A tyrosine, the only aromatic residue in a site rich in aspartate and glutamate, lies on a strand of the target, a DUF1488 domain-containing protein from Alcaligenaceae. The binder, a 92-residue minibinder, meets this site with its second and third helices. All structures and binding effects described here are computed, and none has been measured.

Target sequence: MGEFAKITQAKYQDGYIRFNWKNKSENRVFEISSEALTETLGAQGSTASELLDAFERGREQITRAVEQSLNTPTDGVTELGSGDFVQN

Starting binder: SRFIINQIRGVLDELEAYHDAGELSEDVLLNIIKQAKPLIHALDKVMSPSYAPFFRIQKSRLRKAKEGAENGEDKEEIFEALKNVLESFFNL

This is the structural model for those sequences.
Amino acid sequence: MGEFAKITQAKYQDGYIRFNWKNKSENRVFEISSEALTETLGAQGSTASELLDAFERGREQITRAVEQSLNTPTDGVTELGSGDFVQN
Amino acid sequence: SRFIINQIRGVLDELEAYHDAGELSEDVLLNIIKQAKPLIHALDKVMSPSYAPFFRIQKSRLRKAKEGAENGEDKEEIFEALKNVLESFFNL
């Protein structure tokens, strides 16, 4: 398990990588779809191991997507998809 | 694309059919949500990244509807919420 996955407590759940994000006094929960991990973050396949490897390698992109999502926050778990990782 | 939006229309048609028949149950609502999720993900993949906040909002609405169904909240309110979410994709 990589450092980023340990810090965020990332785990595979039902086709998503679910992880925690500590923002000052608030702990938020995020999910990244397997589609986003394979299509935009370079996962080699859809197994939990392959998705977690892509999650670890994508630390910079995931950090940016999380921070940008906070500009339009949603209640509860925030689901990040392919559009959150594609830069124009 | 139009193909994915047509599939979302089919999911809405199914939802409305159950509603019109007086057979709208928690299980039906949860199954509709389960069908909608992968279509929304596929649409997110092909749309411009500028739609990302829109997709995050619709996914949040879908999650709230799922929680409402699981908690036994008013089925008519959940139906209207799901219909509005599904319809939001028709003009993309």

The first mutant combines H41M, K59V and L86M. Binder His41, on helix 2, hydrogen-bonds to and rests against target Tyr16; Lys59, on helix 3, lies against target Glu79; Leu86, on helix 4, has no lasting contact. The predicted effect is strongly negative. No reliable binding pose emerges, perhaps because hydrophobic side chains replace polar ones, but the mutations cannot be judged separately.

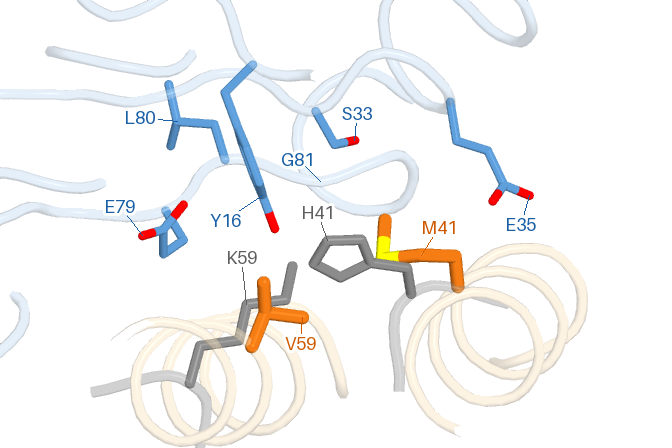
H41M and K59V near target Tyr16 and Glu79, with old side chains in gray, new ones in orange and target residues in blue. These views use one predicted model apiece and draw its polar contacts as dashes; the description keeps to bonds found in a majority of the models.

A52L, R56T and R63K all alter helix 3 of the starting design. Ala52 sits against target Gly83 and Asp84. Arg56 touches target Ser69, hydrogen-bonds to Thr72 and forms a salt bridge with Asp84, while Arg63 pairs with target Glu31 and leans on Val77. This mutant is expected to be a much weaker binder. Its placement is uncertain; crowding at position 52 and disrupted salt bridges could each contribute.

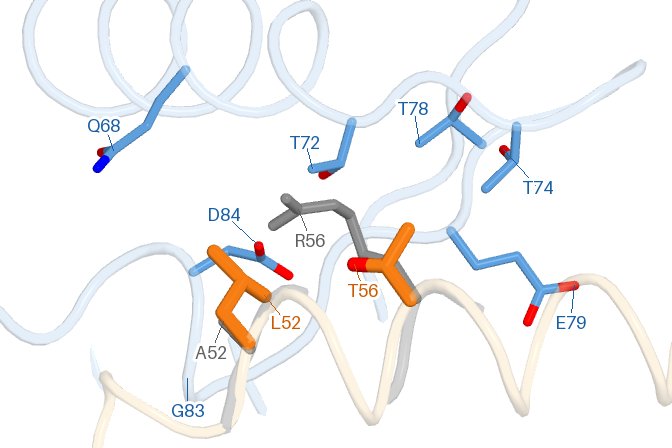
R56T and A52L, overlaid on the earlier pose, near target Thr72, Gly83 and Asp84.

R63K alone keeps the positive charge facing target Glu31 and Val77. It is predicted to impair binding severely, leaving no convincing pose. Lysine is shorter than arginine and lacks its flat guanidinium group, so reach and hydrogen-bond geometry probably matter as well as charge.

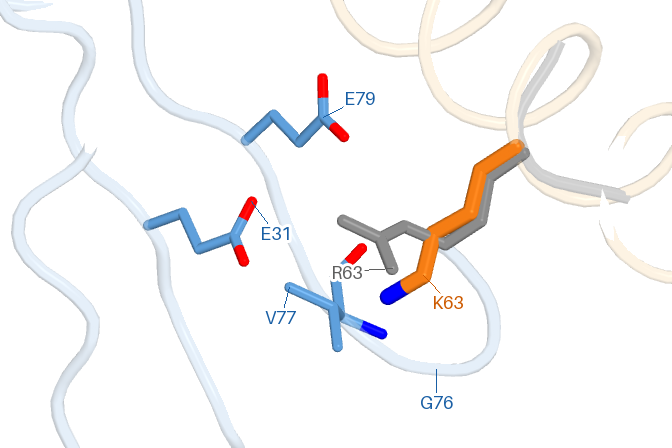
R63K, overlaid on the earlier pose, near target Glu31 and Val77.

On helix 2, D44S shortens an aspartate that hydrogen-bonds to the backbone of target Gly83. The result is a far poorer predicted binder, without a settled position on the target. A carboxylate is a good acceptor for backbone NH groups, and serine's shorter, neutral side chain may be unable to substitute.

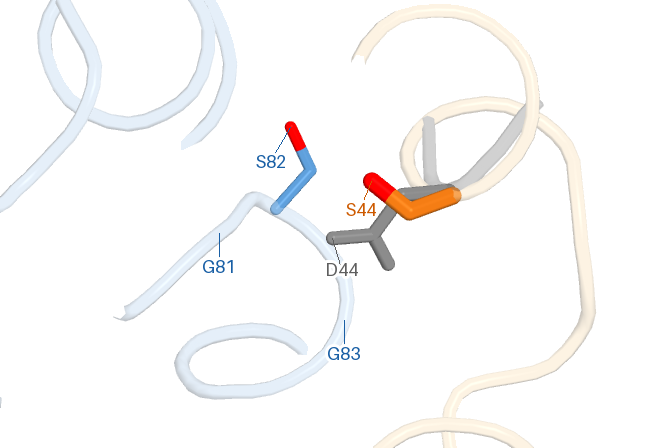
D44S, overlaid on the earlier pose, near target Gly81, Ser82 and Gly83.

The next mutant carries K45R, K59D and R63L. Lys45, on helix 2, forms a salt bridge with target Glu39, while Lys59 and Arg63 meet target Glu79 and Glu31, respectively. Together the mutations are predicted to destabilize the complex greatly. New contacts cannot be assigned, but losing positive charges and adding a carboxylate plausibly suits this acidic surface badly.

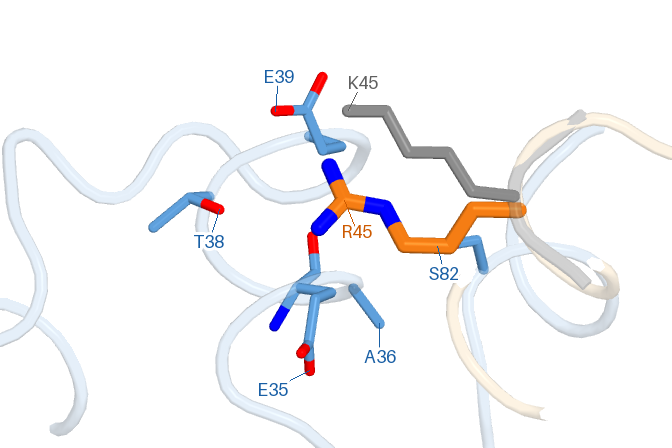
K45R, overlaid on the earlier pose, near target Glu39 and Ser82.

H41Q puts an amide in place of the ring that touches and hydrogen-bonds to target Tyr16. A much weaker binder than the starting design is expected, and its pose is unresolved. Glutamine can also form hydrogen bonds, which suggests that histidine's shape matters in this version of the interface.

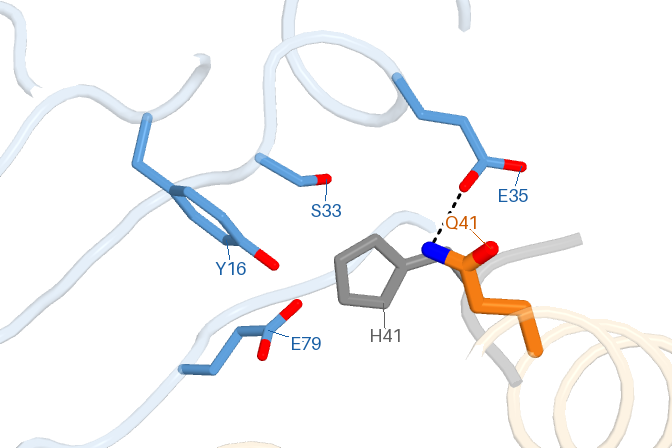
H41Q near target Tyr16, Glu35 and Glu79.

P53T replaces a helix 3 proline that only grazes target Thr72. The predicted effect is large and negative, with no dependable pose. So faint a contact does not explain this; proline's rigid backbone may help shape this part of the helix.

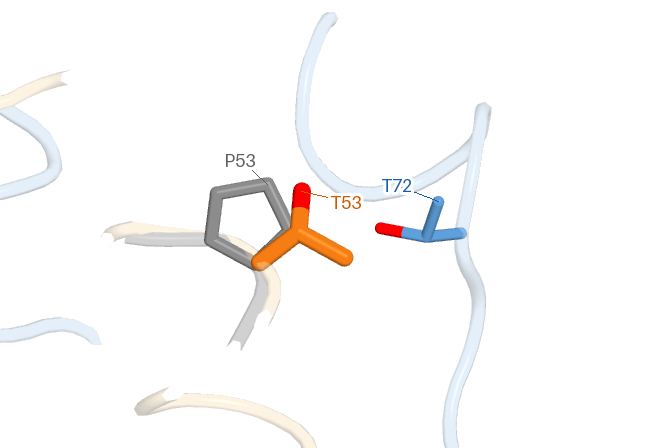
P53T, overlaid on the earlier pose, near target Thr72.

K45H exchanges the lysine paired with target Glu39 for a shorter, mostly neutral histidine. The mutation is predicted to improve binding, and this mutant becomes the best design so far. His45 hydrogen-bonds to target Glu39 and nestles against both it and Ser82, while binder Asp44 gains a hydrogen bond to the Ser82 backbone. A closer fit may more than repay the lost salt bridge.

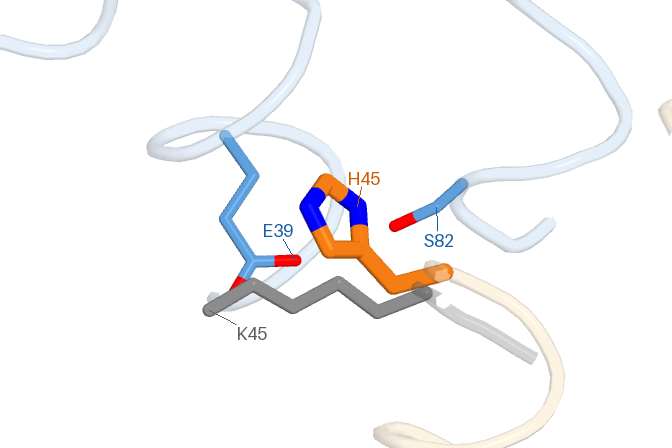
K45H near target Glu39 and Ser82.

With His45 carried forward, D44T changes the aspartate that now bonds to the backbone of target Ser82 and Gly83. This is a far poorer predicted binder than the best design so far, and it has no clear pose. Like serine, threonine offers a hydroxyl where the target backbone seems to need a carboxylate.

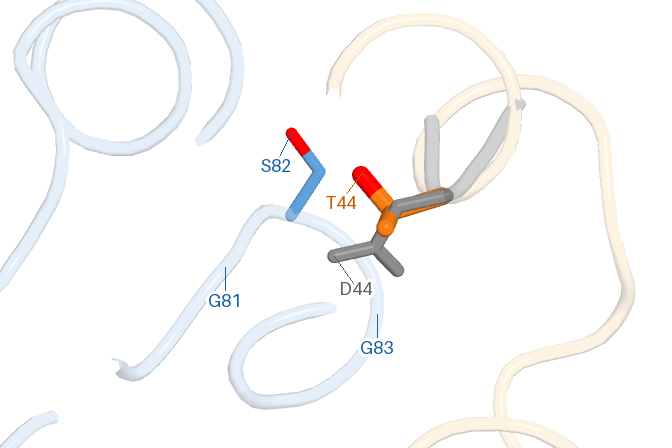
D44T, overlaid on the earlier pose, near target Gly81, Ser82 and Gly83.

H41S removes a ring that, in the His45 design, hydrogen-bonds to target Tyr16, Glu35 and Glu79. The mutant is expected to be a weaker binder and is set aside. Ser41 merely brushes target Glu35, and binder Asp44 now lies near the like charge of target Asp84. The missing hydrogen bonds are the likely cost, perhaps with some added repulsion.

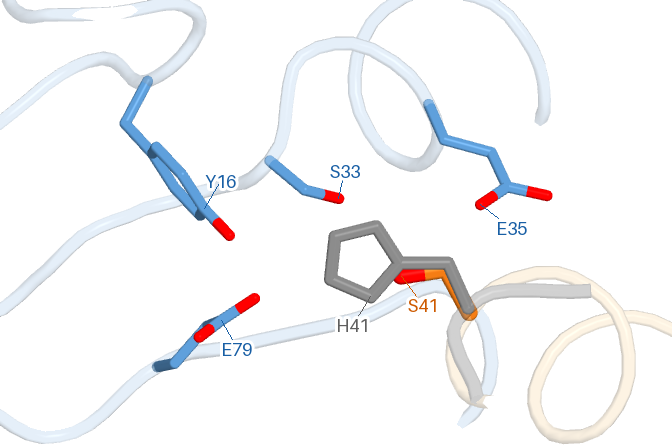
H41S near target Tyr16, Glu35 and Glu79.

One turn earlier on helix 2, K37H replaces a lysine that hydrogen-bonds to target Tyr16 in the best design so far. It is predicted to destabilize the complex severely, and no trustworthy contacts emerge. With binder His41 still present, another ring may be competing for the same partners.

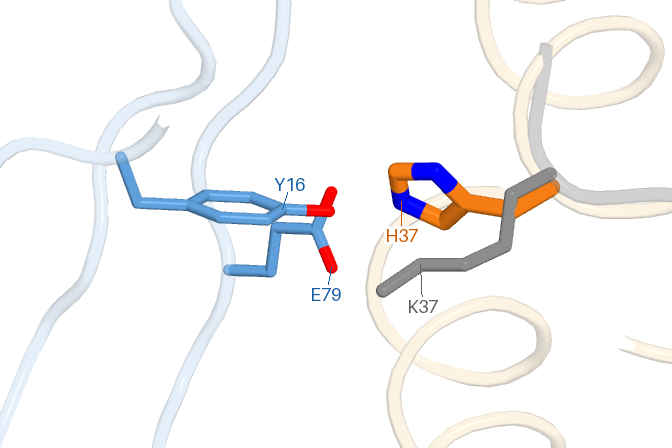
K37H, overlaid on the earlier pose, near target Tyr16 and Glu79.

Q35R, K37H and H41S now enter the His45 design together. Gln35, also on helix 2, has no persistent target contact; Lys37 bonds to target Tyr16, and His41 to target Tyr16, Glu35 and Glu79. The predicted effect is positive, and all three mutations pass into the best design so far. His37 rests against and hydrogen-bonds to target Tyr16 and Glu79, while Ser41 only skims the surface and Arg35 finds no regular partner.

K37H and H41S are each unfavorable alone, so the value of a mutation depends on its company. A plausible reading is that the small serine makes room for His37 to take over part of the role of His41. Arg35 might also help through its charge, since no mutant separates it from the pair.

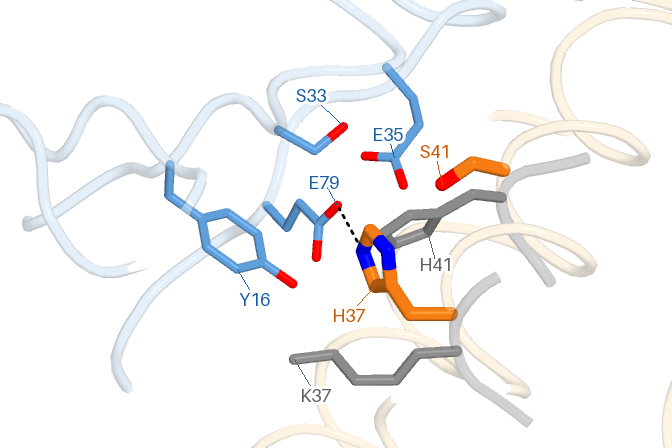
H41S and K37H near target Tyr16, Glu35 and Glu79.

In this new background, D44H swaps the carboxylate held by the backbone of target Ser82 and Gly83 for a ring. The mutation is predicted to impair binding greatly. His44 touches target Gly83 and Asp84 but makes no backbone hydrogen bonds. Binder His45 loses its packing against target Glu39, and Ala52 against target Gly83; Pro49 moves from target Val86 to Asn88, and binder Ile57 meets target Thr72. The bulkier residue apparently shifts the wider interface.

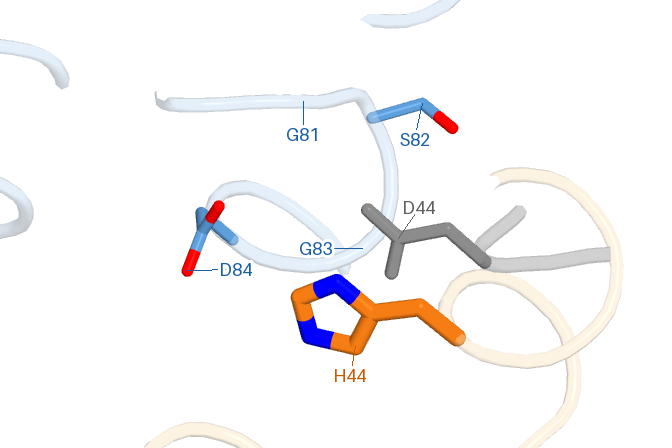
D44H near target Ser82, Gly83 and Asp84.

R56K conserves the charge of the arginine that spans target Ser69, Thr72 and Asp84. The mutant is expected to be a much weaker binder, and cannot be placed with confidence. Arginine donates hydrogen bonds in several directions, and lysine probably cannot serve Thr72 and Asp84 at once.

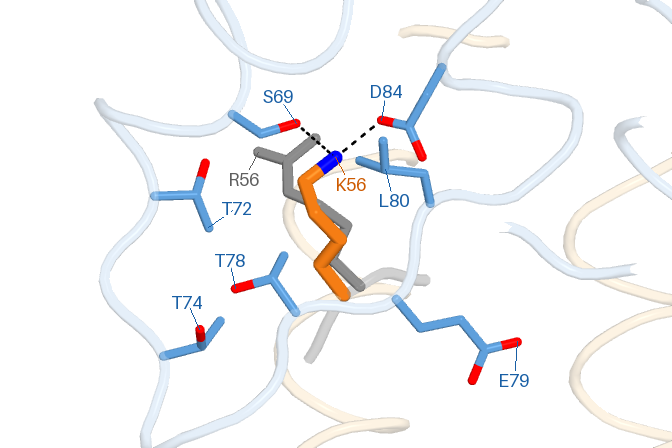
R56K near target Ser69, Thr72 and Asp84.

H37F keeps an aromatic ring where histidine touches and hydrogen-bonds to target Tyr16 and Glu79. Its predicted effect is sharply negative, with the binding arrangement left undefined. Phenylalanine has no ring nitrogens, so the likely lesson is that this position needs hydrogen bonding along with a flat shape.

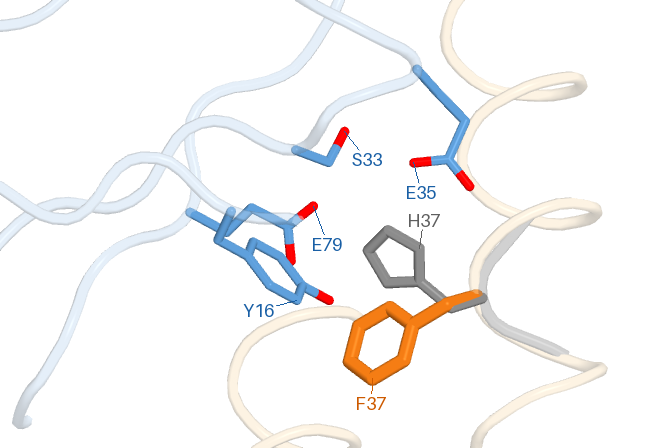
H37F, overlaid on the earlier pose, near target Tyr16 and Glu79.

Back on helix 3, K59Y replaces a lysine that lies along target Glu79 without forming a salt bridge. The mutation is predicted to stabilize the complex and joins the best design so far. Tyr59 covers target Gly81 as well as Glu79. Elsewhere, binder Ser41 gains a hydrogen bond to target Glu39, while His45 loses one to target Ser82 and binder Lys64 loses its salt bridge with target Asp75. Glycine leaves the backbone exposed, and a broad ring may fit against it well enough to outweigh those losses.

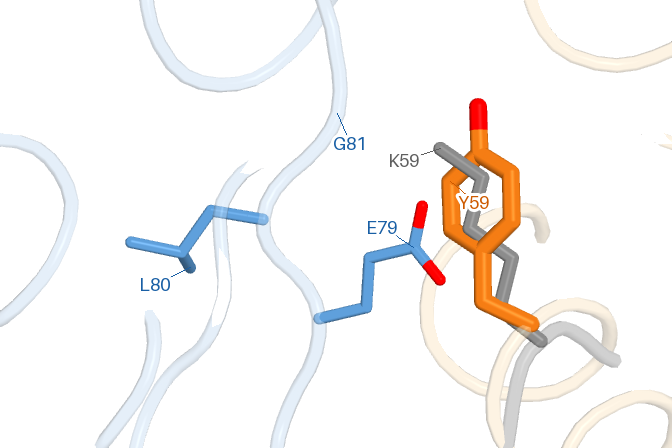
K59Y near target Glu79, Leu80 and Gly81.

R63T, made in the Tyr59 design, removes an arginine that pairs with target Glu31 and touches Val77, but also sits near the positive charge of target Arg18. This mutant is a far poorer predicted binder and lacks a credible pose. Any relief from repulsion seems small beside the loss of the salt bridge.

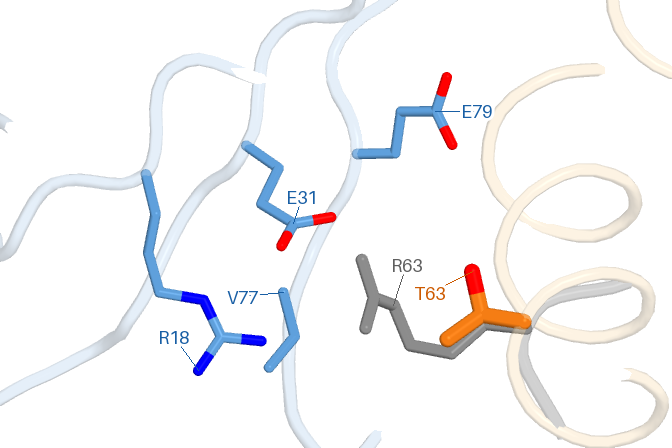
R63T, overlaid on the earlier pose, near target Arg18, Glu31 and Val77.

Y59Q trades the ring lying over target Glu79 and Gly81 for a flexible amide. It is predicted to impair binding heavily and is not kept. No firm pose is found, consistent with the idea that tyrosine supplies a packing surface that glutamine cannot match.

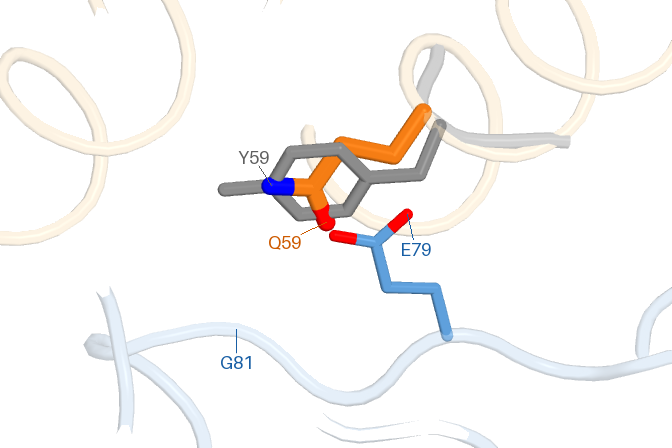
Y59Q, overlaid on the earlier pose, near target Glu79 and Gly81.

The best design overall carries Q35R, K37H, H41S, K45H and K59Y. It is expected to be a much stronger binder than the starting design, and its interface is predicted with confidence.

Final binder: SRFIINQIRGVLDELEAYHDAGELSEDVLLNIIKRAHPLISALDHVMSPSYAPFFRIQYSRLRKAKEGAENGEDKEEIFEALKNVLESFFNL

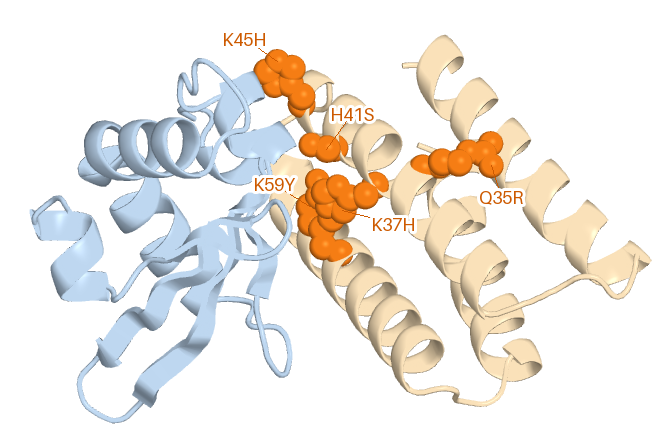
The final complex, with the target in pale blue, the binder in pale orange and side chains that differ from the start as orange spheres.

Against this target, the predictions favor precise polar contacts and close packing over charge alone. On binder helix 2, they favor histidine at 37 to hydrogen-bond with target Tyr16 and Glu79, accompanied by a small serine at 41, a pairing seen only alongside Arg35. Position 44 calls for aspartate to hold the backbone of target Ser82 and Gly83, and position 45 for histidine against target Glu39 and Ser82. On helix 3, they favor arginine at 56 for target Thr72 and Asp84, tyrosine at 59 over target Glu79 and Gly81, and arginine at 63 for target Glu31, with binder Pro53 left in place.

The predictions argue against exchanging either interface arginine for lysine, replacing Asp44 with a hydroxyl or histidine side chain, putting a nonpolar ring at 37, or giving up the ring at 59. They also suggest choosing binder positions 37 and 41 together, since the two reach for the same target residues.